Designing a minibinder against a trypsin domain protein

The target is a trypsin domain protein from Pseudomonadota, and the sequence shown may be just one domain of it.

Target: MGAGFLIGDGRQVATAGHVLSGTEAVRVKLASGEWRPARVAGVDPSLDVALLRIEGEPDRPVTPAPAMPRQGQAIAAVGAPNGWGFSLSAGIVSRYGEASGMFQTQPMMQIDAPVTGGNSGGPVFNARGEAVGMVSFGKGAFNQAVPIGRVLEAAGEIERRAAIISPCQARANGEACG

The site is built largely from strands and their connecting loops. A 67-residue minibinder covers it with a helix, a long loop and a final strand.

Starting binder: SLSPEERFAANERFLRRLFRAHREARREAAEAAAKGEKPKRPVILSVSLSEIDGDEAPPPVVEIVPQ

Structure prediction before any mutation:
Amino acid sequence: MGAGFLIGDGRQVATAGHVLSGTEAVRVKLASGEWRPARVAGVDPSLDVALLRIEGEPDRPVTPAPAMPRQGQAIAAVGAPNGWGFSLSAGIVSRYGEASGMFQTQPMMQIDAPVTGGNSGGPVFNARGEAVGMVSFGKGAFNQAVPIGRVLEAAGEIERRAAIISPCQARANGEACG
Amino acid sequence: SLSPEERFAANERFLRRLFRAHREARREAAEAAAKGEKPKRPVILSVSLSEIDGDEAPPPVVEIVPQ
């Protein structure tokens, strides 16, 4: 289990790929407390980004920040509601990590805000309430987030692949279909 | 209801109040460290629904439950 946030048309949910644990059956609890069935539209395992689609009326998407925060800027990582409230972990952008020869060509955003399993897949906001990233625990690393532009790019690619008629679109285990 | 713009503004008010509290906690931690002391409060903040003022709204986060 983990967190996510609405993007785009208010029926798309971004979350971390590892939160899905390879399952195709997912339920989403909106901030209102309303449960929605959801399906996995796809996963980008290199970025640890997954896209879900929820049924029913659209809900409020985040507003993406127009620019990434600078080192030292205040940010907040937000975890899923839990009946008593939601977890919030505030901090700053520590640095942007460099690509290594074995994985993605864009840096991850490293934050000093402590994160737990309740934050995984959840949004990171700047002080203006704009989304700047998605919390990811990454392999062996804590306090890392996928920059929001990379999340939206991965989501867009997943949606474009789904628009091509493909029998693979529902696989939650990250297998490529194209 | 609130329109999408009104909800964004209500979220922003909540986050601005929270970031102000965070800056204060960080300042207190830095002052304590300069004196070789432990800070009085943590930099990590946990927020209950009851702490959200009537003109604010919680951040737009959802819970994901694989089945």
């Amino acid at each position: 289990m983990g967190a996510g946030f609405l993007i785009g048309d208010g029926r798309q949910v971004a979350t971390a790929g590892h939160v899905l644990s390879g399952t195709e059956a997912v339920r989403v609890k909106l901030a209102s407390g309303e449960w929605r069935p959801a399906r996995v539209a796809g996963v980008d395992p290199s970025l640890d980004v997954a896209l879900l689609r929820i049924e029913g009326e659209p809900d409020r998407p985040v507003t993406p920040a127009p620019a990434m925060p600078r080192q030292g800027q205040a940010i907040a990582a937000v975890g899923a509601p839990n009946g008593w409230g939601f977890s919030l972990s505030a901090g700053i952008v520590s640095r942007y990590g460099e690509a290594s020869g074995m994985f993605q060509t864009q840096p991850m955003m490293q934050i000093d805000a402590p994160v737990t399993g309740g934050n995984s897949g959840g949004p990171v906001f700047n002080a203006r309430g704009e989304a700047v990233g998605m919390v990811s625990f990454g392999k062996g690393a804590f306090n890392q987030a996928v920059p929001i532009g990379r999340v939206l790019e991965a989501a867009g690619e997943i949606e474009r692949r789904a628009a091509i008629i493909s029998p693979c679109q529902a696989r939650a285990n990250g297998e490529a279909c194209g | 209801s609130l329109s999408p713009e009104e909800r964004f503004a209500a979220n922003e008010r909540f986050l601005r109040r929270l970031f102000r509290a965070h800056r204060e906690a960080r300042r207190e931690a830095a002052e304590a460290a300069a004196k070789g002391e432990k800070p009085k409060r943590p930099v990590i903040l946990s927020v209950s629904l009851s702490e959200i003022d009537g003109d604010e709204a919680p951040p737009p986060v959802v819970e994901i439950v694989p089945q």

The binder's helix lies across target Ala74 to Ala76 and Leu88 to Gly91, its loop gathers around target Phe86, and its strand forms backbone hydrogen bonds with target Gly2, Gly4, Arg27 and Lys29. All structures and binding outcomes here come from computation, and none has been measured. Each design applies one or more swaps to the best binder so far, called the parent, and is compared with it. Swaps always refer to binder residues.

1. What does Glu12Gln do in the helix? Prediction: computed binding goes up. Glu12 only grazes target Arg128, whereas Gln12 rests against it and hydrogen-bonds to its backbone. An amide can donate a hydrogen bond that a carboxylate cannot, which probably explains the gain. This design becomes the parent.

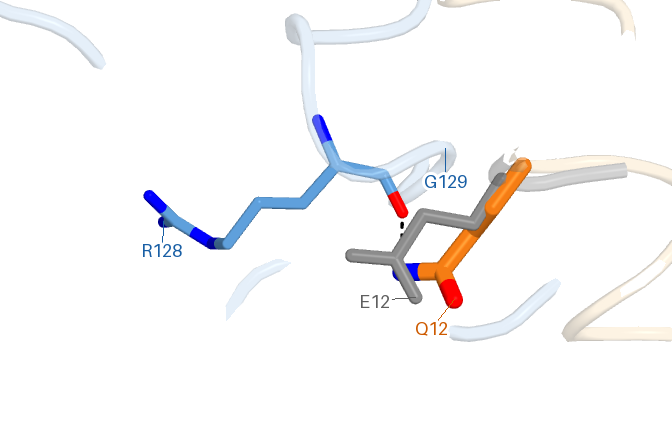
Glu12Gln beside target Arg128 and Gly129, with the old side chain in gray, the new one in orange and target residues in blue. Here and below, any dashes link polar atoms that lie close in one sampled model; some don't hold up in repeat predictions, and the text doesn't count them.

2. How does Arg7Tyr/Gln67Arg fare, with a swap near each end of the binder? Prediction: binding is unchanged, and the parent stays. Tyr7 keeps the contact with target Arg60 while removing a positive charge from beside it. Arg67 retains the backbone bond to target Ala25 but loses touch with target Arg27. A small gain may offset a small loss, or neither swap may matter much.

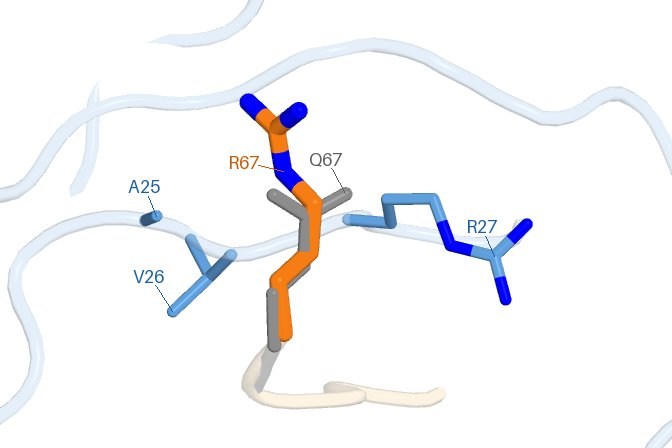
Gln67Arg with target Ala25, Val26 and Arg27.

3. What follows from Leu18Phe/Ile44Asn/Val47Gly? Prediction: the combination is neutral and is not kept. In the helix, Leu18 touches only target Leu88, while the larger Phe18 also covers Ala76, Ser89 and Ala90. In the loop, Asn44 sits against target Pro114 as isoleucine did, and Gly47 trades a faint contact with target Phe86 for a backbone bond to Leu88. The added contacts do not explain the flat result.

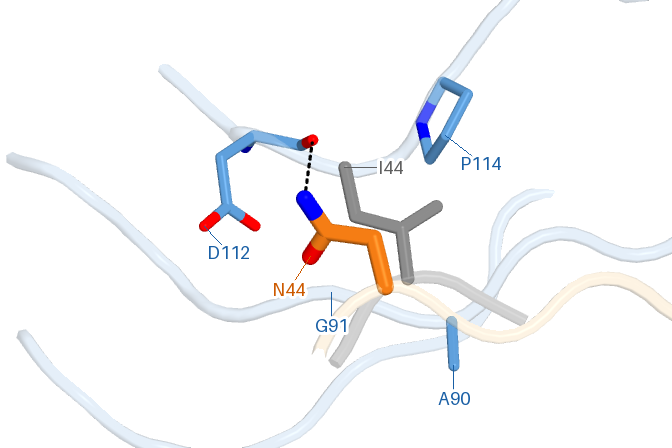
Ile44Asn near target Ala90, Gly91, Asp112 and Pro114, with the old binder superimposed on the new pose.

4. What happens to the strand with Val65Phe/Pro66Ile? Prediction: the design ranks lower, so the parent stands. Phe65 keeps valine's backbone bond to target Arg27 and its contact with Trp35, adding Met1 and Lys29. Ile66 reaches target Leu20 as well as Thr23. Meanwhile, binder Pro60 gains target Arg60 and binder Val61 loses target Gly79. Extra bulk or the loss of proline's rigidity may be the cost, but the swaps cannot be separated.

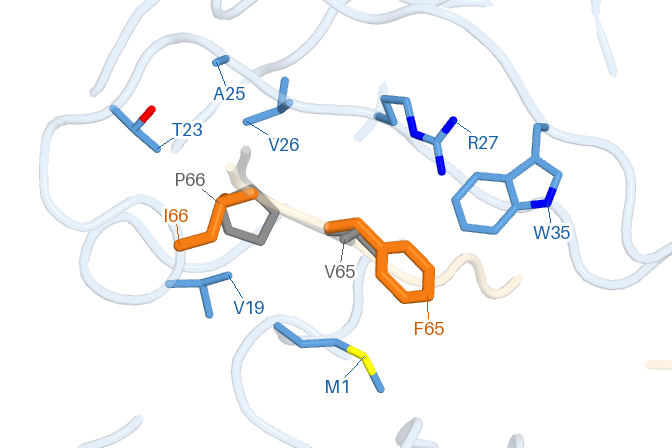
Val65Phe and Pro66Ile among target Met1, Val19, Thr23, Ala25, Val26, Arg27 and Trp35.

5. Where does His22Phe/Glu63Ser leave the binder? Prediction: computed binding holds level, and neither swap is carried forward. Like histidine, Phe22 lies on target Ala90 and Gly91, and it extends to Ala74 and Ile92. The shorter Ser63 preserves the strand's backbone bond to target Lys29 but no longer reaches Ala80. Wider helix coverage may be balancing thinner strand contact.

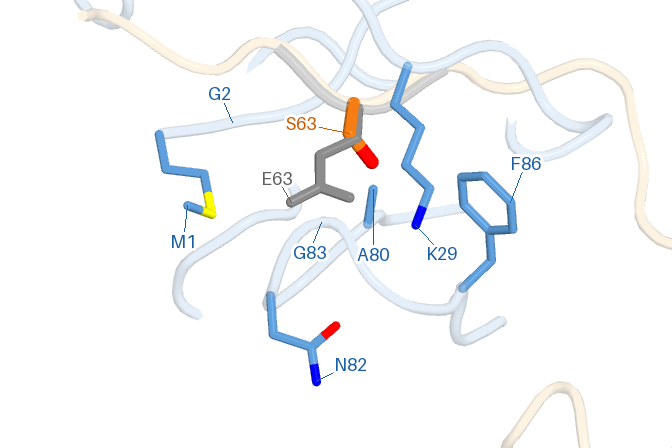
Glu63Ser near target Met1, Gly2, Lys29, Ala80, Asn82, Gly83 and Phe86.

6. What is the effect of Ile52Thr/Val61Leu in the loop? Prediction: binding is greatly reduced, and the design is dropped. In the parent, binder Ile52 leans on target Phe86, and Val61 fits among target Val78, Gly79, Pro81 and Pro123. The new binder cannot be placed reliably, so its contacts are unknown. Threonine may be too polar for the aromatic ring, or leucine the wrong shape for valine's niche.

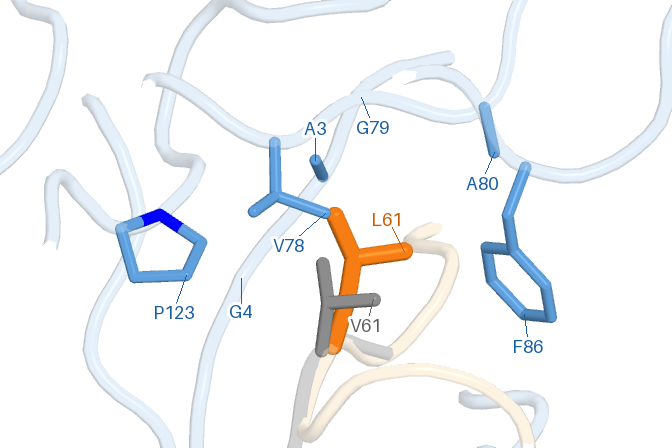
Val61Leu with target Ala3, Gly4, Val78, Gly79, Ala80, Phe86 and Pro123.

7. How does Phe8His/Leu18Phe/Val62Leu compare? Prediction: binding is improved, giving a new parent. Position 8 moves from target Gly129 to a hydrogen bond with target Arg60, and binder Arg7 gains a salt bridge to target Asp59. Phe18 spreads from target Leu88 onto Ala76 and Ala90, a nonpolar surface suited to a ring. Leu62 keeps valine's contacts with target Gly4, Val28 and Leu30 and adds Leu6 and Val13. No single swap can claim the gain.

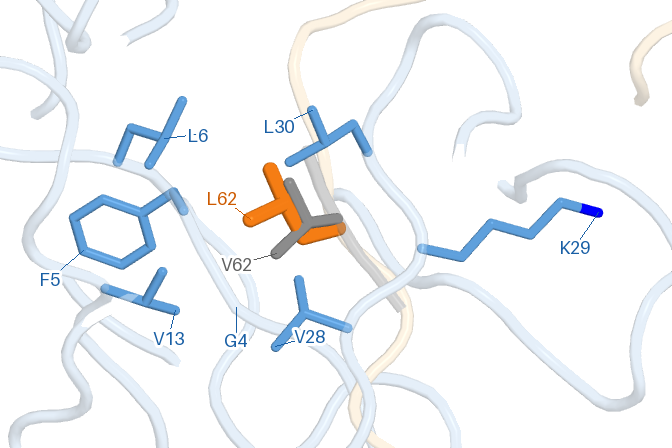
Val62Leu among target Gly4, Phe5, Leu6, Val13, Val28, Lys29 and Leu30.

8. What comes of Ile64Val/Pro66Arg/Gln67Pro at the strand's end? Prediction: computed binding goes down, and the parent is retained. Val64 keeps the backbone bond to target Gly2 and still touches target Ala3 and Leu52, but gives up isoleucine's packing against Gly2, Gly4, Val19 and Val28. Arg66 meets target Leu20 and Thr23 just as proline did. Pro67 has no backbone NH, and the bond to target Ala25 disappears. Either an underfilled pocket or weaker strand pairing could be responsible.

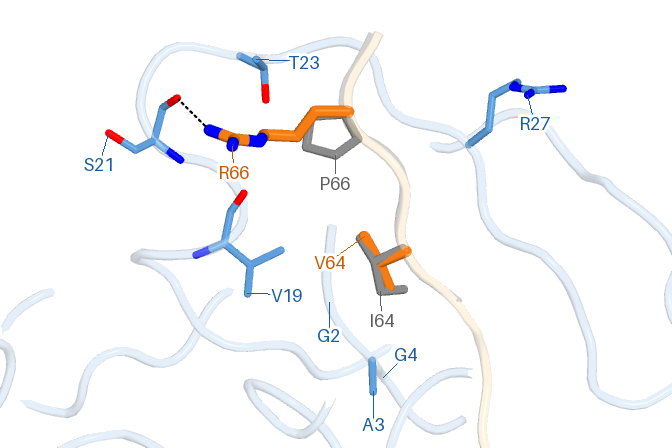
Ile64Val and Pro66Arg near target Gly2, Ala3, Gly4, Val19, Ser21, Thr23 and Arg27.

9. What does Phe14His do on its own? Prediction: the swap is strongly deleterious and is discarded. Phe14 in the helix rests on target Leu88, which the smaller, more polar histidine hardly reaches. The loop shifts too: binder Val47 loses target Leu88 and binder Ile52 loses target Phe86, although binder Leu49 and Val61 find new contacts with Phe86. In this parent, phenylalanine seems to support a nonpolar cluster shared by helix and loop.

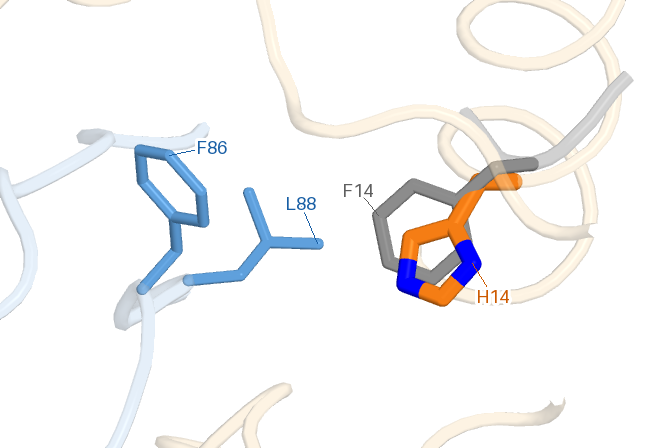
Phe14His beside target Phe86 and Leu88.

10. How does the binder respond to Asn11Gln/Ile44Asn? Prediction: it ranks higher and becomes the parent. Asn11 has no stable partner, and Gln11 merely brushes target Ala31. Ile44 lies against target Asp112 and Pro114, while Asn44 keeps Pro114 and hydrogen-bonds to Asp112 and the backbone of Ala90. An amide plausibly suits this partly polar spot. Still, Asn44 lacked those bonds in the neutral design 3, so its surroundings appear to matter, and it is not tested alone.

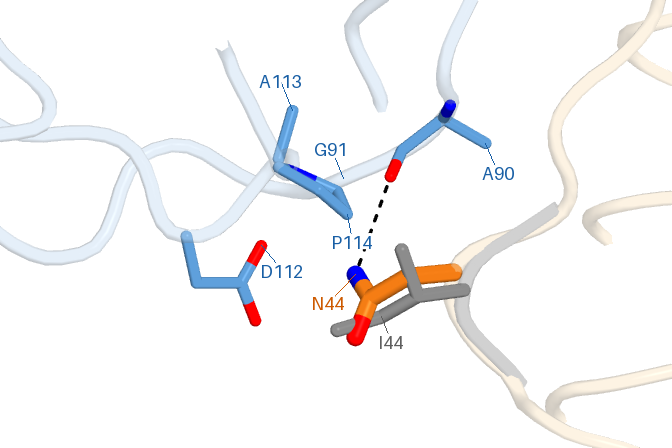
Ile44Asn with target Ala90, Gly91, Asp112, Ala113 and Pro114.

11. What results from Leu49Ala/Leu62Val? Prediction: the pair is beneficial, and both swaps are carried forward. Ala49 still touches target Phe86 despite its smaller size. Binder position 62, back to valine, lets go of target Leu6 but keeps Gly4, Phe5, Val13, Val28 and Leu30. Binder Ile64 exchanges target Val28 for Thr15. The contacts offer no clear reason for the gain, though valine's preference for strands could contribute.

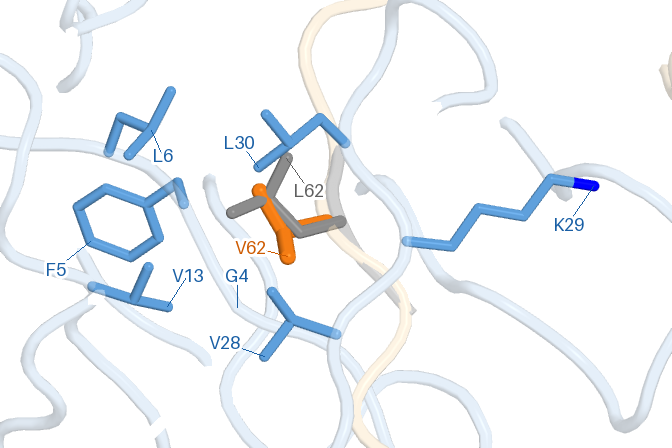
Leu62Val among target Gly4, Phe5, Leu6, Val13, Val28, Lys29 and Leu30.

12. What about Phe14Asn/Ile52Met/Pro58Ile/Gln67Leu? Prediction: binding is essentially unchanged, so the parent remains. Asn14 only skims target Phe86 and Leu88, where phenylalanine sat firmly, and Ile58 loosens proline's contact with Phe86. However, binder Met52 reaches Leu88 as well as Phe86, and Leu67 keeps glutamine's contacts while its backbone gains a bond to target Thr23. These additions may compensate, which would explain why losing Phe14 is tolerated here but not in design 9.

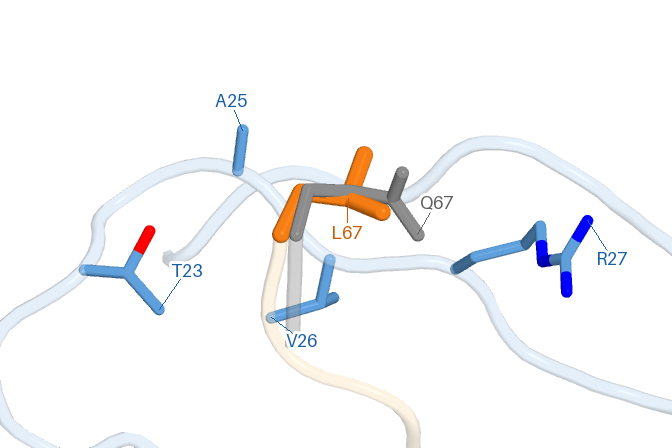
Gln67Leu beside target Thr23, Ala25, Val26 and Arg27.

13. Which way does His22Trp/Val62Lys/Pro66Val go? Prediction: computed binding falls sharply, and the swaps are abandoned. Trp22 adds target Ala74 and Ile92, as phenylalanine did in design 5, while binder Asn44 loses both its hydrogen bonds. Val66 touches target Thr23 as proline did. Binder Lys62 keeps the backbone bond to target Gly4 but loses Phe5 and Val13 and brings a charge among Leu6, Val28 and Leu30. That mismatch is a likely cost, though the bulky tryptophan may share the blame.

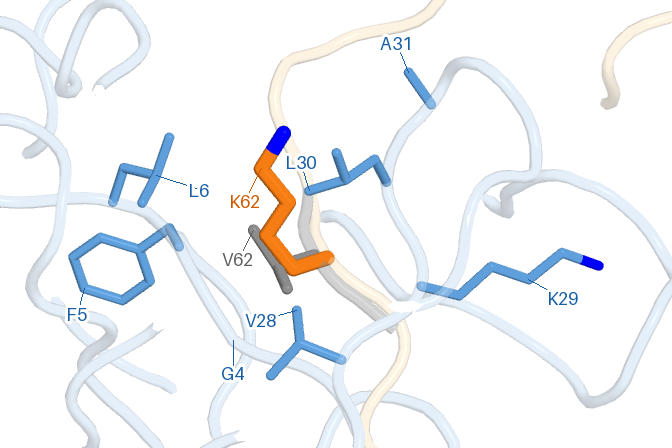
Val62Lys among target Gly4, Phe5, Leu6, Val28, Lys29, Leu30 and Ala31.

14. What does His8Phe/Ser46Glu/Glu51Ser/Ile52Leu bring? Prediction: computed binding goes up, making this the parent. Phe8 stays against target Arg60 without histidine's hydrogen bond. Glu46 replaces serine's hydrogen bond to target Ser89 with packing on Ser89 and Pro114. Position 51 has no lasting target contact in either form, and binder Leu52 meets target Phe86 as isoleucine did. Binder Pro60 also gains target Val62. Better packing may outweigh the lost bonds, but the credit cannot be divided.

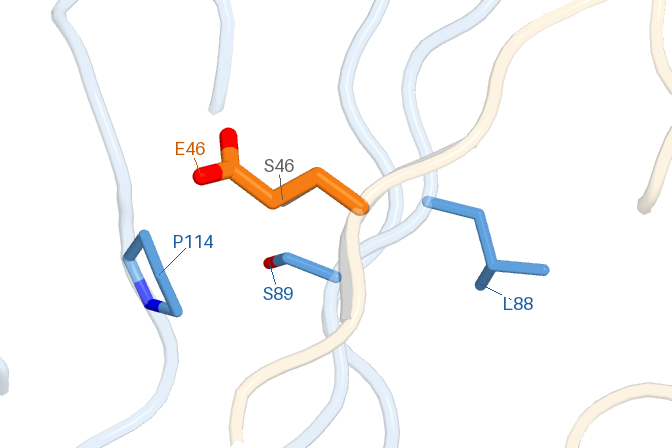
Ser46Glu with target Leu88, Ser89 and Pro114.

15. How does Phe19Trp/Arg26Lys/Pro58Met perform? Prediction: it ranks far lower and is set aside. Trp19 keeps phenylalanine's contacts with target Ala74, Ile75, Ala76 and Ala127 but loses Asn126. Lys26 does not reproduce arginine's hydrogen bond to the backbone of target Gly72. Met58 stays on target Phe86 and adds Ala31. Further along the helix, binder Phe14 and Leu15 lose target Leu88, and Phe18 loses Ala76. The larger ring or the missing bond may be unseating the helix.

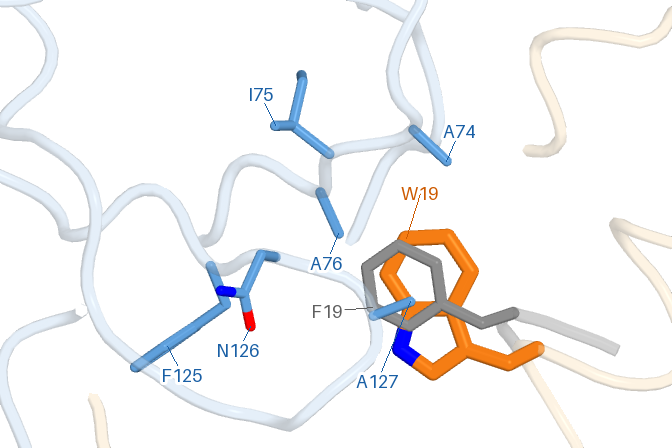
Phe19Trp near target Ala74, Ile75, Ala76, Phe125, Asn126 and Ala127.

16. What is the outcome of Leu15Glu/Val65Ile? Prediction: binding is reduced, and the parent stays. Leu15 in the helix packs against target Leu88, whereas Glu15 leaves it and only grazes Gly129. Ile65 preserves valine's contacts with target Arg27 and Trp35 and adds Met1. A charge in place of a nonpolar contact is the more obvious suspect, yet design 4 also enlarged position 65 and ranked lower.

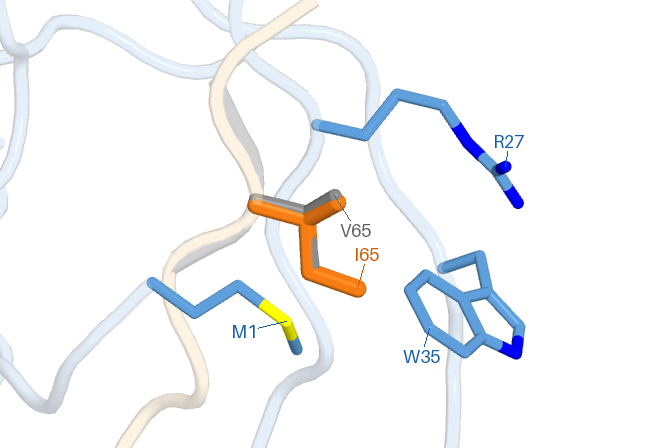
Val65Ile beside target Met1, Arg27 and Trp35.

17. What happens with Ala49Tyr/Glu63Leu? Prediction: the pair is strongly deleterious and is not adopted. Tyr49 remains on target Phe86 and adds a backbone bond to it. Leu63 keeps the backbone bond to target Lys29 and the contact with Met1, exchanging Ala80 for packing on Lys29, Trp35 and Gly83. Elsewhere, binder Leu15 loses target Leu88 and binder Val62 loses target Val13. Crowding is possible, but the contacts do not readily explain so large a drop.

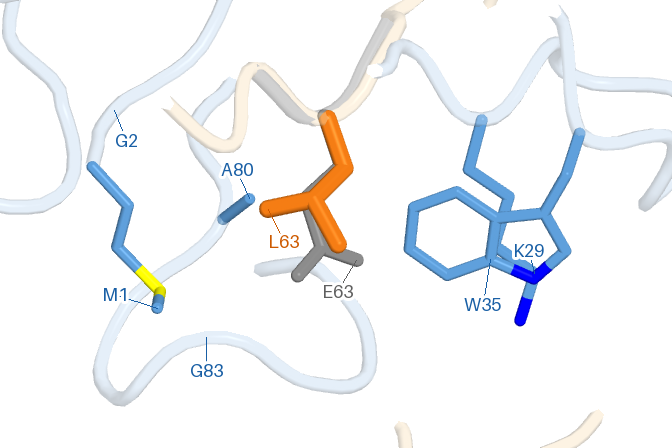
Glu63Leu among target Met1, Gly2, Lys29, Trp35, Ala80 and Gly83.

18. How does Val62Ile/Pro66Gln fare? Prediction: computed binding is about the same, and the parent is kept. Binder Ile62 makes all of valine's contacts and adds target Leu6. Gln66 stays on target Thr23, touches Leu20 and hydrogen-bonds to the backbones of Val19 and Leu20. Between them, binder Ile64 loses its packing on target Gly2 and Gly4, which may cancel those gains.

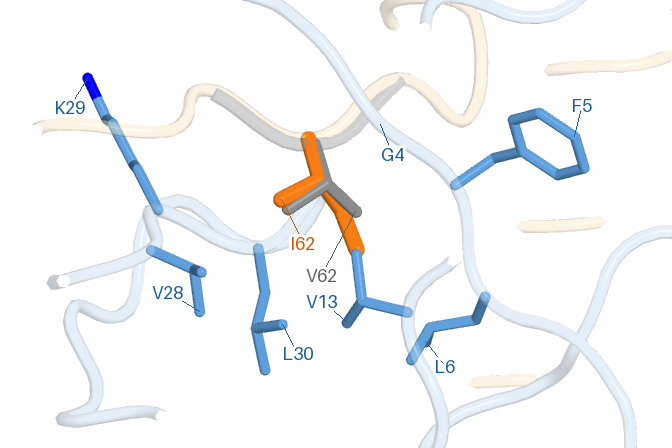
Val62Ile among target Gly4, Phe5, Leu6, Val13, Val28, Lys29 and Leu30.

The best binder overall is design 14, which is predicted to bind far better than the start and has a confidently modelled interface. It carries Asn11Gln/Glu12Gln/Leu18Phe/Ile44Asn/Ser46Glu/Leu49Ala/Glu51Ser/Ile52Leu, with positions 8 and 62 back at their original residues.

Final binder: SLSPEERFAAQQRFLRRFFRAHREARREAAEAAAKGEKPKRPVNLEVSASSLDGDEAPPPVVEIVPQ

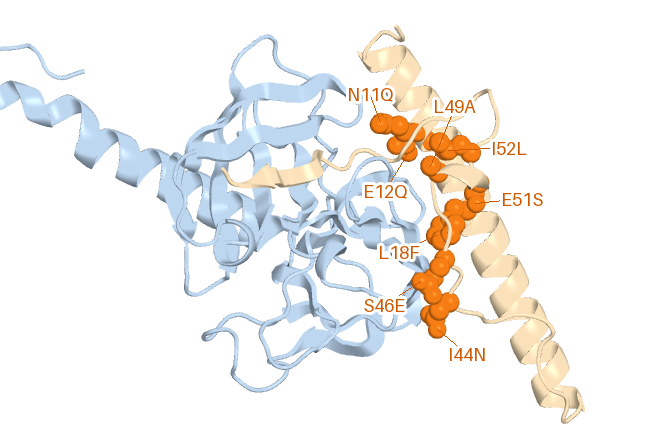
The whole final complex, with the target in pale blue, the binder in pale orange and side chains that differ from the start as orange spheres.

What does this target want from a binder? On the helix, the predictions favor a nonpolar face: Phe14 and Leu15 over target Leu88, with Phe18 and Phe19 around target Ala76. Polar groups suit the margins, with glutamine preferred to glutamate at binder position 12 and Arg26 reaching the backbone of target Gly72.

In the loop, the favored design places Asn44 by target Asp112, and Ala49, Leu52, Pro58 and Pro59 around target Phe86, with Val61 against target Val78 and Pro123. Along the strand, the predictions favor unbroken backbone pairing through residue 67, a branched nonpolar side chain at binder position 62, isoleucine at 64 and valine at 65.

The predictions argue against histidine at binder position 14. With less certainty, since the swaps come in groups, they also disfavor charges at binder positions 15 and 62, tryptophan at 19 or 22, proline at 67, and the pairs Ile52Thr/Val61Leu and Ala49Tyr/Glu63Leu. Larger side chains often touch more of this target without improving computed binding, so an added contact needs to be weighed against what its neighbors lose.